Engineer: The target is a bacterial CHY-type domain-containing protein: MILGIETDVCGRCTHYHNENDIAALQCNQCKQYYACFKCHDQMCDHRFVPMNTENSKPVMCGKCKNFLTYEQYQQYKCPFCLASFNPRCALHKNIYFK

The starting design is a 79-residue minibinder: GPTPEELIIMALRRRAKGRIRTIYIVINQLNIIVATLREIGSEEARRIIAEIEPIKERLRIIAARAEADVRRYTRLLGQ

Predicted complex (target, then binder):
């Protein structure tokens, strides 16, 4: 389940709603997947906590619902369904990953 | 540490955020149901969509009030 404000079936939310805004991100504290950190911070009593980049699947593809490693996500293309992710999410790398 | 008044405001903000979370869990699932019903496209599916959409809108109004409360409490805490 992808949590967020006005999320569509692919995980696009009110903050990021371009066609390729379909990567959901896991918060390391609550372990749930969110459409974006802004959605998380509106719903939670804590700020988004970045996931480790090793031995984890911090990203869910909103189209096929498969879970991705950080390495798989860095290709900005889902290895399972070939959907593209928005590379501009790299501007928030330090929020999502450590 | 925080004053007694600040602790009360923090608790109120936490409750408001909880309301936002609960309401949007429901709204987002209703969005998925509506998308499925649109794919089906039957007369009955269209009637069910027509019943769901007003409920979603009323829930959005409650969530918007909670969002405004979160902003107000955040300002009161100087954050």
């Amino acid at each position: 389940m992808i949590l967020g404000i006005e999320t569509d079936v692919c995980g696009r939310c009110t903050h990021y709603h371009n066609e390729n805004d379909i990567a959901a991100l896991q918060c390391n504290q609550c372990k749930q997947y969110y459409a974006c950190f802004k959605c998380h911070d509106q719903m939670c009593d804590h700020r988004f906590v970045p996931m480790n980049t090793e031995n984890s699947k911090p990203v869910m593809c909103g189209k096929c619902k498969n879970f991705l490693t950080y390495e798989q996500y860095q290709q900005y293309k889902c290895p399972f369904c070939l959907a593209s992710f928005n590379p501009r999410c790299a501007l928030h790398k330090n929020i999502y990953f450590k | 540490g925080p004053t007694p008044e600040e602790l009360i405001i923090m608790a109120l903000r936490r409750r408001a955020k909880g309301r936002i979370r609960t309401i949007y869990i429901v709204i987002n699932q209703l969005n998925i149901i509506v998308a499925t019903l649109r794919e089906i496209g039957s007369e009955e599916a269209r009637r069910i969509i027509a019943e769901i959409e007003p409920i979603k809108e009323r829930l959005r109004i409650i969530a918007a009030r909670a969002e405004a409360d979160v902003r107000r409490y955040t300002r009161l805490l100087g954050q």

How does it sit?

Analyst: Every structure and effect here comes from a computed assessment of the interface, not from measurement. The binder lays its first helix across the target. At one end, its Arg14 rests on target Asp45, and Lys17 hydrogen-bonds to the backbone of target Asp41 and Cys44. In the middle, Arg21 hydrogen-bonds to target Tyr34 and lies against Met43, Tyr24 covers target Ile5 and Glu6, and Ile25 meets target Leu3.

Farther along, Asn28 bonds to the target backbone at Gly4 and Thr7, Asn31 does so at Thr7, and Ile32 touches target Val9. From the second helix, Arg60 forms a salt bridge with target Glu6.

Engineer: What happens with the binder substitutions K17N and Y24L?

Analyst: Predicted binding is far weaker, and no reliable placement emerges. Asparagine is probably too short for the backbone bonds of Lys17, while leucine lacks the ring that covers target Ile5 and Glu6. This step cannot separate the two effects.

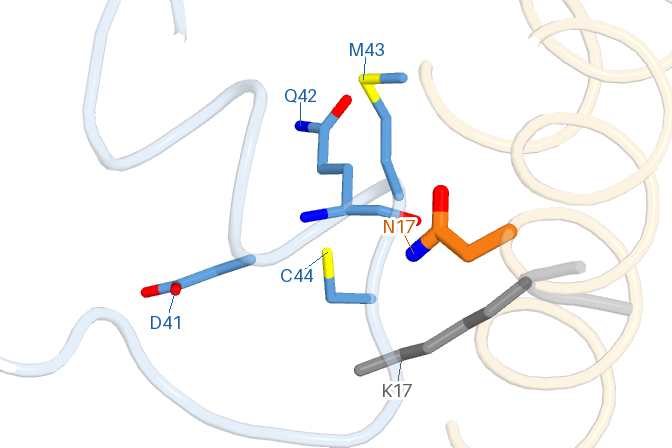
K17N is shown with the old side chain in gray, the new one in orange, and target Asp41, Gln42, Met43 and Cys44 in blue. Here and below, any dashes link polar atoms that lie close in one sampled model; the description keeps to bonds found in a majority of the models.

Engineer: What about Q29V?

Analyst: It is predicted to be harmless, but brings no gain and is dropped. Either side chain only grazes target Met1. Nearby, binder Tyr24 gains contacts and Asn28 switches backbone partners, with no net benefit.

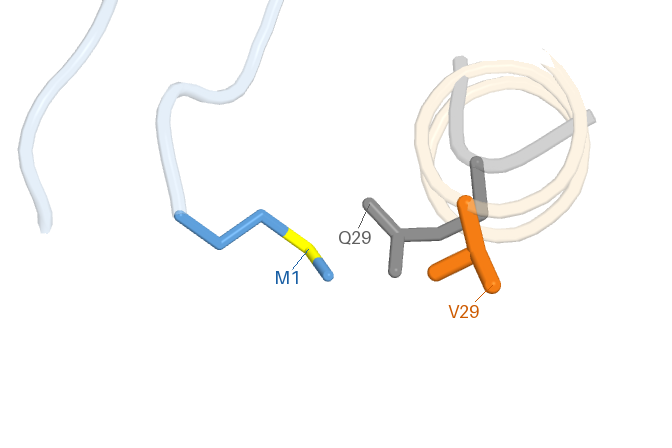
Q29V is shown beside target Met1.

Engineer: And D69E, in the second helix?

Analyst: The predicted effect is positive, making this the incumbent. The side chain lengthens and keeps its charge, but neither version has a steady target contact, so the contacts leave the gain unexplained.

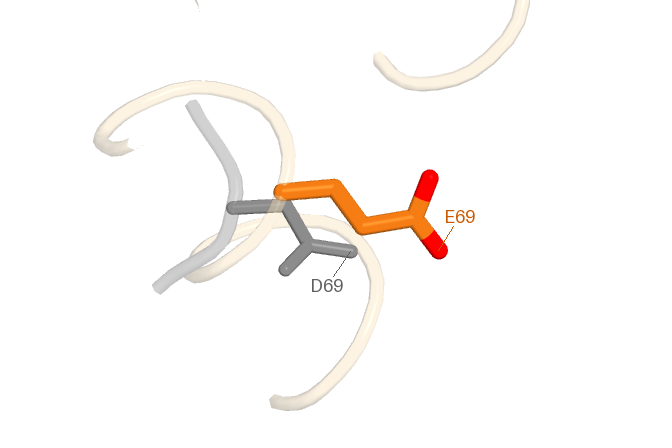
D69E is shown with no target residue close enough to draw.

Engineer: How do R21M and N31Q fare?

Analyst: Predicted binding is about the same, so the incumbent stays. Methionine gives up the hydrogen bond to target Tyr34 but lies against Leu3 as well as Met43, plausibly an even trade of polar for hydrophobic contact. Binder position 31 goes from a marginal touch to no steady contact.

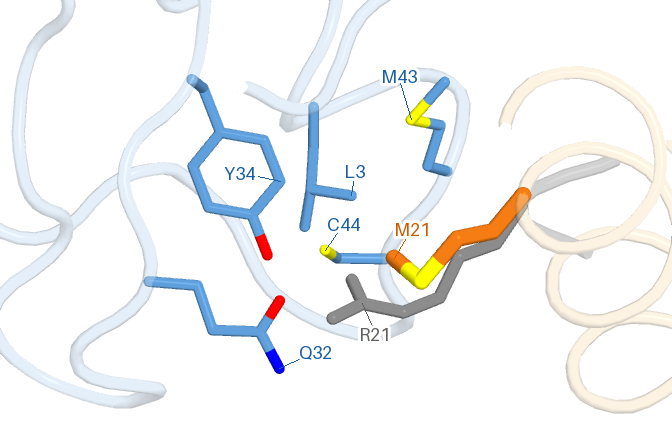
R21M is shown among target Leu3, Tyr34 and Met43.

Engineer: What does I23T do?

Analyst: Its predicted effect is neutral, and it is not kept. Although on the binding helix, neither residue engages the target steadily, which may be why a smaller, more polar side chain is tolerated.

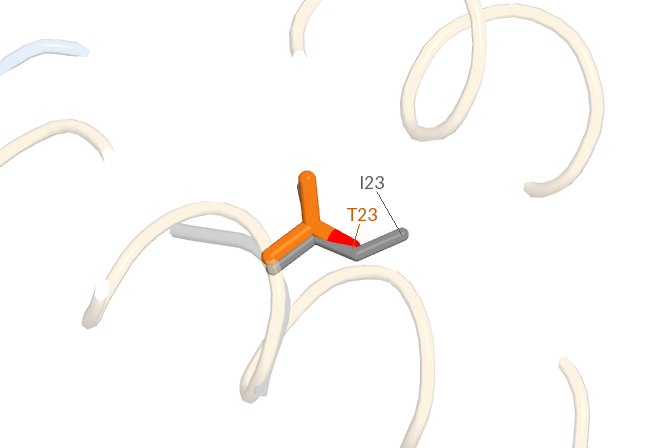
I23T is shown with no target residue within drawing range.

Engineer: And R21L?

Analyst: It is predicted to diminish binding sharply. Arginine's contacts with target Tyr34 and Met43 give way to no dependable binding arrangement. Since methionine is tolerated, lost charge seems an insufficient explanation; the shorter, branched leucine may have the wrong reach or shape.

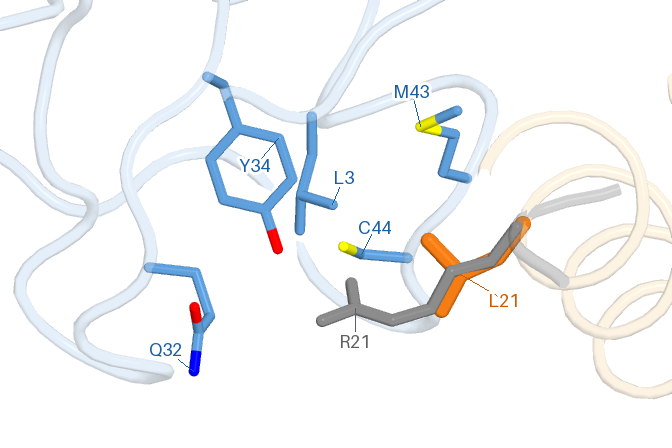
R21L is shown near target Leu3, Tyr34 and Met43.

Engineer: What comes of combining K17W, R21T, Y24R and N28S?

Analyst: The predicted effect is strongly negative, and the binder's placement becomes uncertain. The original residues span the site, from target Cys44 through Met43 and Ile5 to Thr7. Changing their size and chemistry together probably disrupts both hydrogen bonding and packing, but none can be blamed alone.

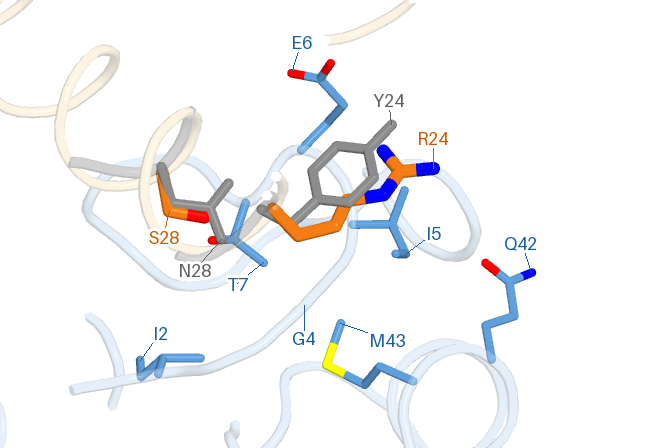
N28S and Y24R are laid onto the earlier design's pose, near target Gly4, Ile5, Glu6 and Thr7.

Engineer: How about E5I, R21M, V34T and Y73L?

Analyst: Together they are predicted to boost binding, and all enter the incumbent. Met21 again trades the bond to target Tyr34 for packing against Leu3, while binder Lys17 and Ile25 gain contact with target Cys44 and Met1, respectively. The other substituted positions make no steady target contact. Still, the earlier pair containing R21M is neutral, so the credit belongs to the set.

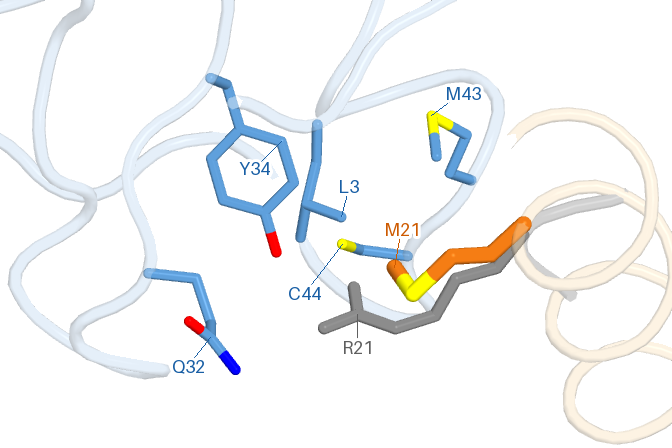
R21M is shown with target Leu3, Tyr34, Met43 and Cys44.

Engineer: What follows from N28R and I32L?

Analyst: Binding is predicted to be much weaker, with no trustworthy pose. In the incumbent, Asn28 bonds to the backbone of target Gly4, Glu6 and Thr7, a close fit that a long arginine probably cannot copy. Leucine also changes the shape offered to target Val9, and either substitution could contribute.

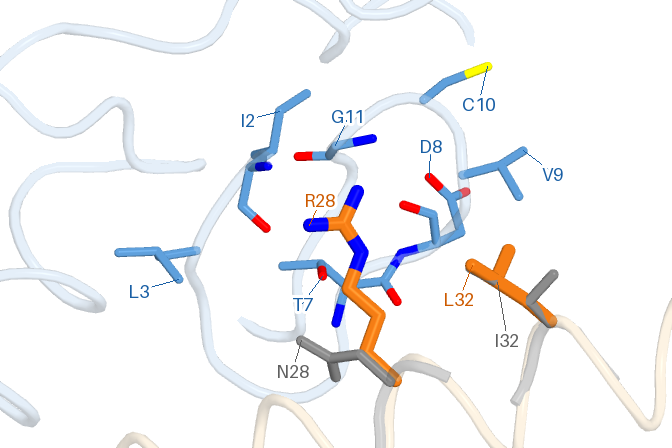
N28R and I32L are laid onto the earlier design's pose, near target Thr7, Asp8 and Val9.

Engineer: And R14Y with M21L?

Analyst: This pair is predicted to be very harmful. Tyr14 still touches target Asp45 but cannot make arginine's salt bridge. Leu21 keeps target Met43 and loses Leu3, consistent with inadequate reach, though the two costs are not separated.

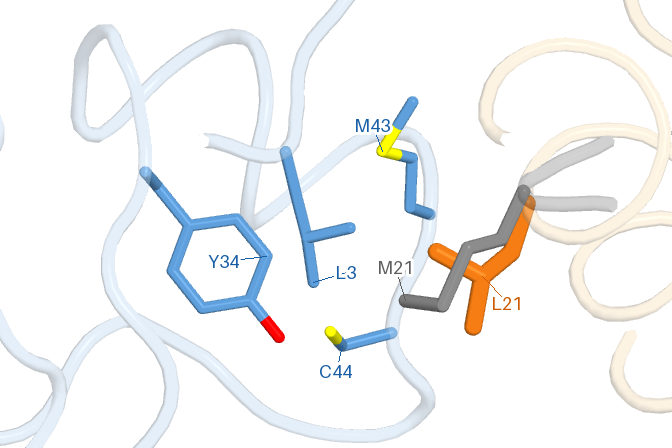
M21L is shown among target Leu3, Tyr34, Met43 and Cys44.

Engineer: What do G18Y and Y24A give?

Analyst: The predicted effect is negative. Alanine only brushes the target where Tyr24 covers Ile5 and Glu6, and the new Tyr18 finds no steady partner. Binder Met21 also loses target Leu3, suggesting a looser fit around the missing ring.

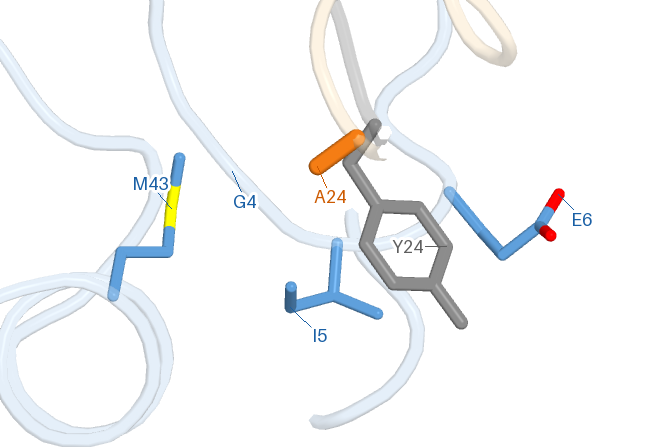
Y24A is shown beside target Gly4, Ile5, Glu6 and Met43.

Engineer: What about K17N alone?

Analyst: Predicted binding falls steeply, and no convincing complex forms. This step isolates Lys17, which lies along target Met43 and Cys44 and bonds to the backbone of Asp41 and Cys44. Asparagine can donate hydrogen bonds too, so lysine's length and positive charge are the likely missing features.

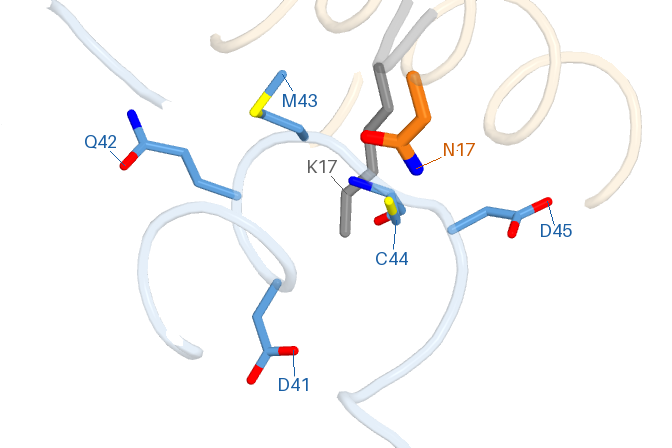
K17N is shown against target residues Asp41 through Asp45.

Engineer: How do L7E, M21K, Y24E and R72E fare?

Analyst: They are predicted to diminish binding greatly, leaving the pose unresolved. Binder positions 7 and 72 have no steady target contact beforehand. Lys21 brings charge toward the target's hydrophobic Leu3 and Met43, and Glu24 may repel target Glu6. Arginine is tolerated at 21, however, so positive charge there is not a sufficient explanation.

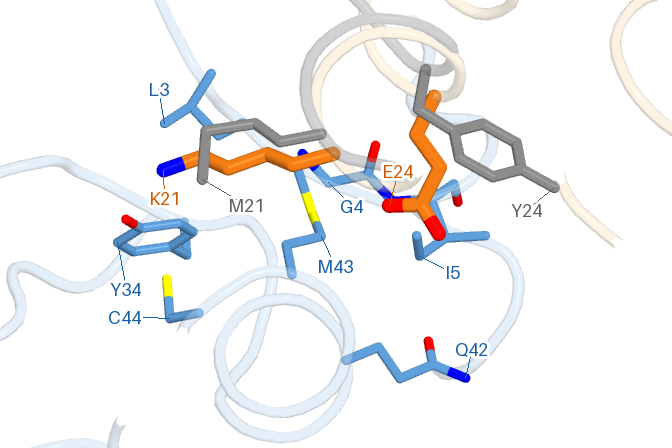
M21K and Y24E are laid onto the earlier design's pose, near target Leu3, Ile5 and Met43.

Engineer: And M21F with Y24N?

Analyst: Predicted binding is far weaker. Phe21 keeps target Leu3 and Met43 and adds Cys44, whereas Asn24 keeps target Ile5 but loses Glu6. Losing the tyrosine ring may be the cost, or rigid phenylalanine may fit poorly despite its added contact.

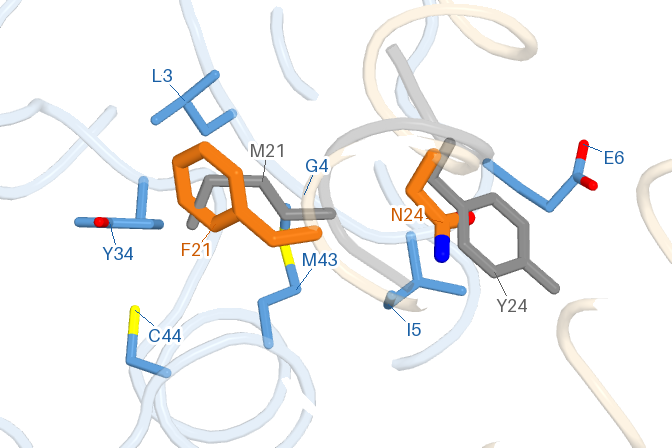
M21F and Y24N are shown with target Leu3, Ile5, Glu6, Met43 and Cys44.

Engineer: What about E51R and T74D, both in the second helix?

Analyst: They are predicted to be helpful and join the incumbent. Neither position contacts the target steadily, before or after. Elsewhere, binder Lys17 gains a backbone bond to target Gln42, and Ile20 settles against target Met43, so the charge changes may act indirectly.

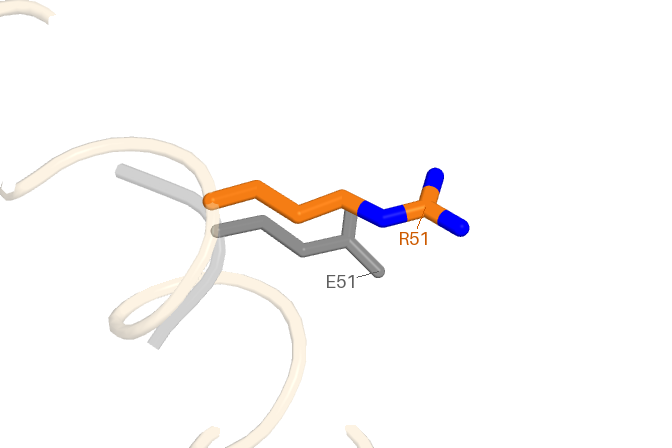
E51R is shown with no target residue near enough to include.

Engineer: How do L30Y and A45S turn out?

Analyst: Predicted binding is stronger, and both are carried forward. Position 30 in the first helix becomes aromatic, and 45 in the second gains a hydroxyl. Neither the old nor the new residues hold a target contact, so the reason is unclear.

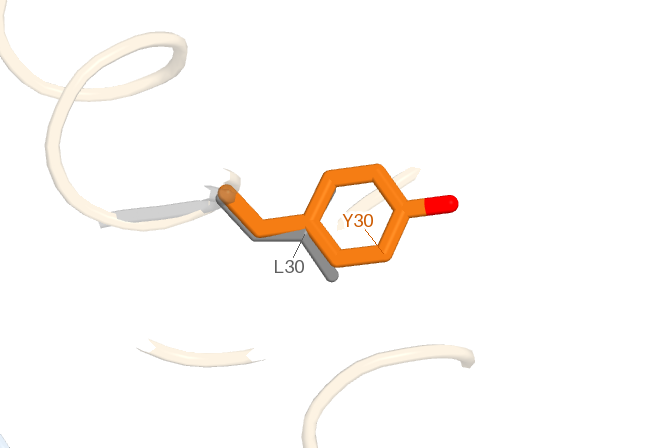
L30Y is shown without any target residue in drawing range.

Engineer: And K17Y with M21I?

Analyst: The predicted effect is strongly negative, and the binder sits differently. Tyr17 bonds to the backbone of target Met1 and Tyr33 instead of Asp41, Gln42 and Cys44. Ile21 meets target Tyr33 and Phe67 instead of Leu3 and Met43. The new contacts apparently do not compensate, and the incumbent stays.

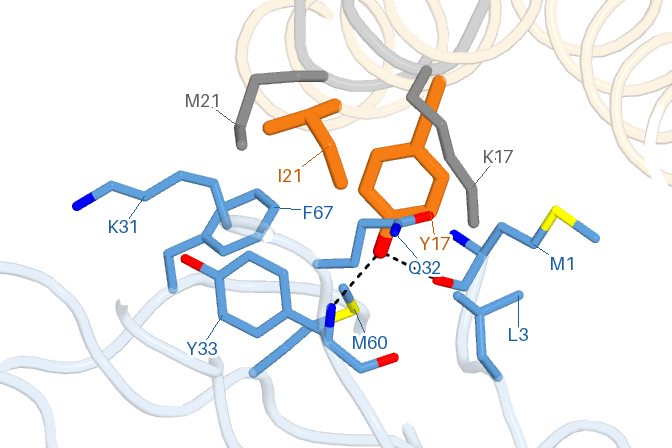
K17Y and M21I are shown with the old binder laid onto the new pose, near target Met1, Leu3, Tyr33 and Phe67.

Engineer: Which design is best overall?

Analyst: It carries E5I, R21M, L30Y, V34T, A45S, E51R, D69E, Y73L and T74D. Its interface is confidently modelled, and predicted binding is far stronger than at the start. Its sequence is: GPTPIELIIMALRRRAKGRIMTIYIVINQYNIITATLREIGSEESRRIIARIEPIKERLRIIAARAEAEVRRLDRLLGQ

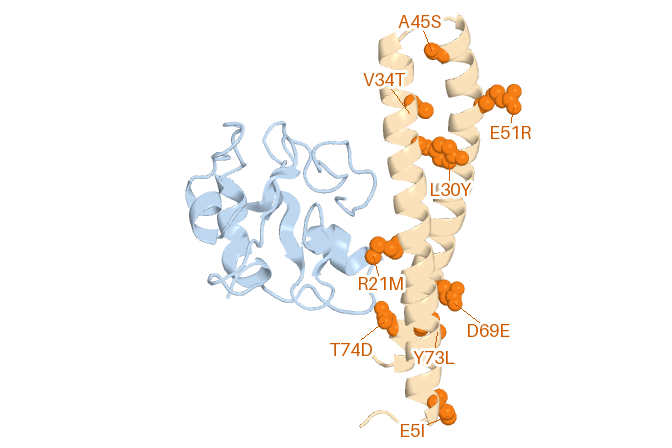
The final complex is shown with the target in pale blue, the binder in pale orange, and side chains that differ from the start as orange spheres.

Engineer: What does this target want from a binder?

Analyst: The predictions favor a helix with hydrophobic packing between two polar anchors. One anchor is the long, positive Lys17, reaching the backbone of target Asp41, Gln42 and Cys44. The other appears to be the compact amide of Asn28, bonding to target Gly4, Glu6 and Thr7. Between them, flexible Met21 suits target Leu3 and Met43, with arginine also tolerated, and aromatic Tyr24 covers target Ile5 and Glu6.

Around this core, binder isoleucines 20, 25 and 32 meet target Met43, Leu3 and Val9. Binder Arg14 and Arg60 face the target's acidic Asp45 and Glu6, while Asn31 and Glu67 hydrogen-bond to target Glu6 and Gln42.

The predictions argue most directly against asparagine at 17 and leucine at 21. They also disfavor aromatics at 17 and replacing Arg14, Tyr24 or Asn28, though that evidence comes from combined substitutions. They favor preserving this face while varying positions outside it, where most of the retained substitutions lie.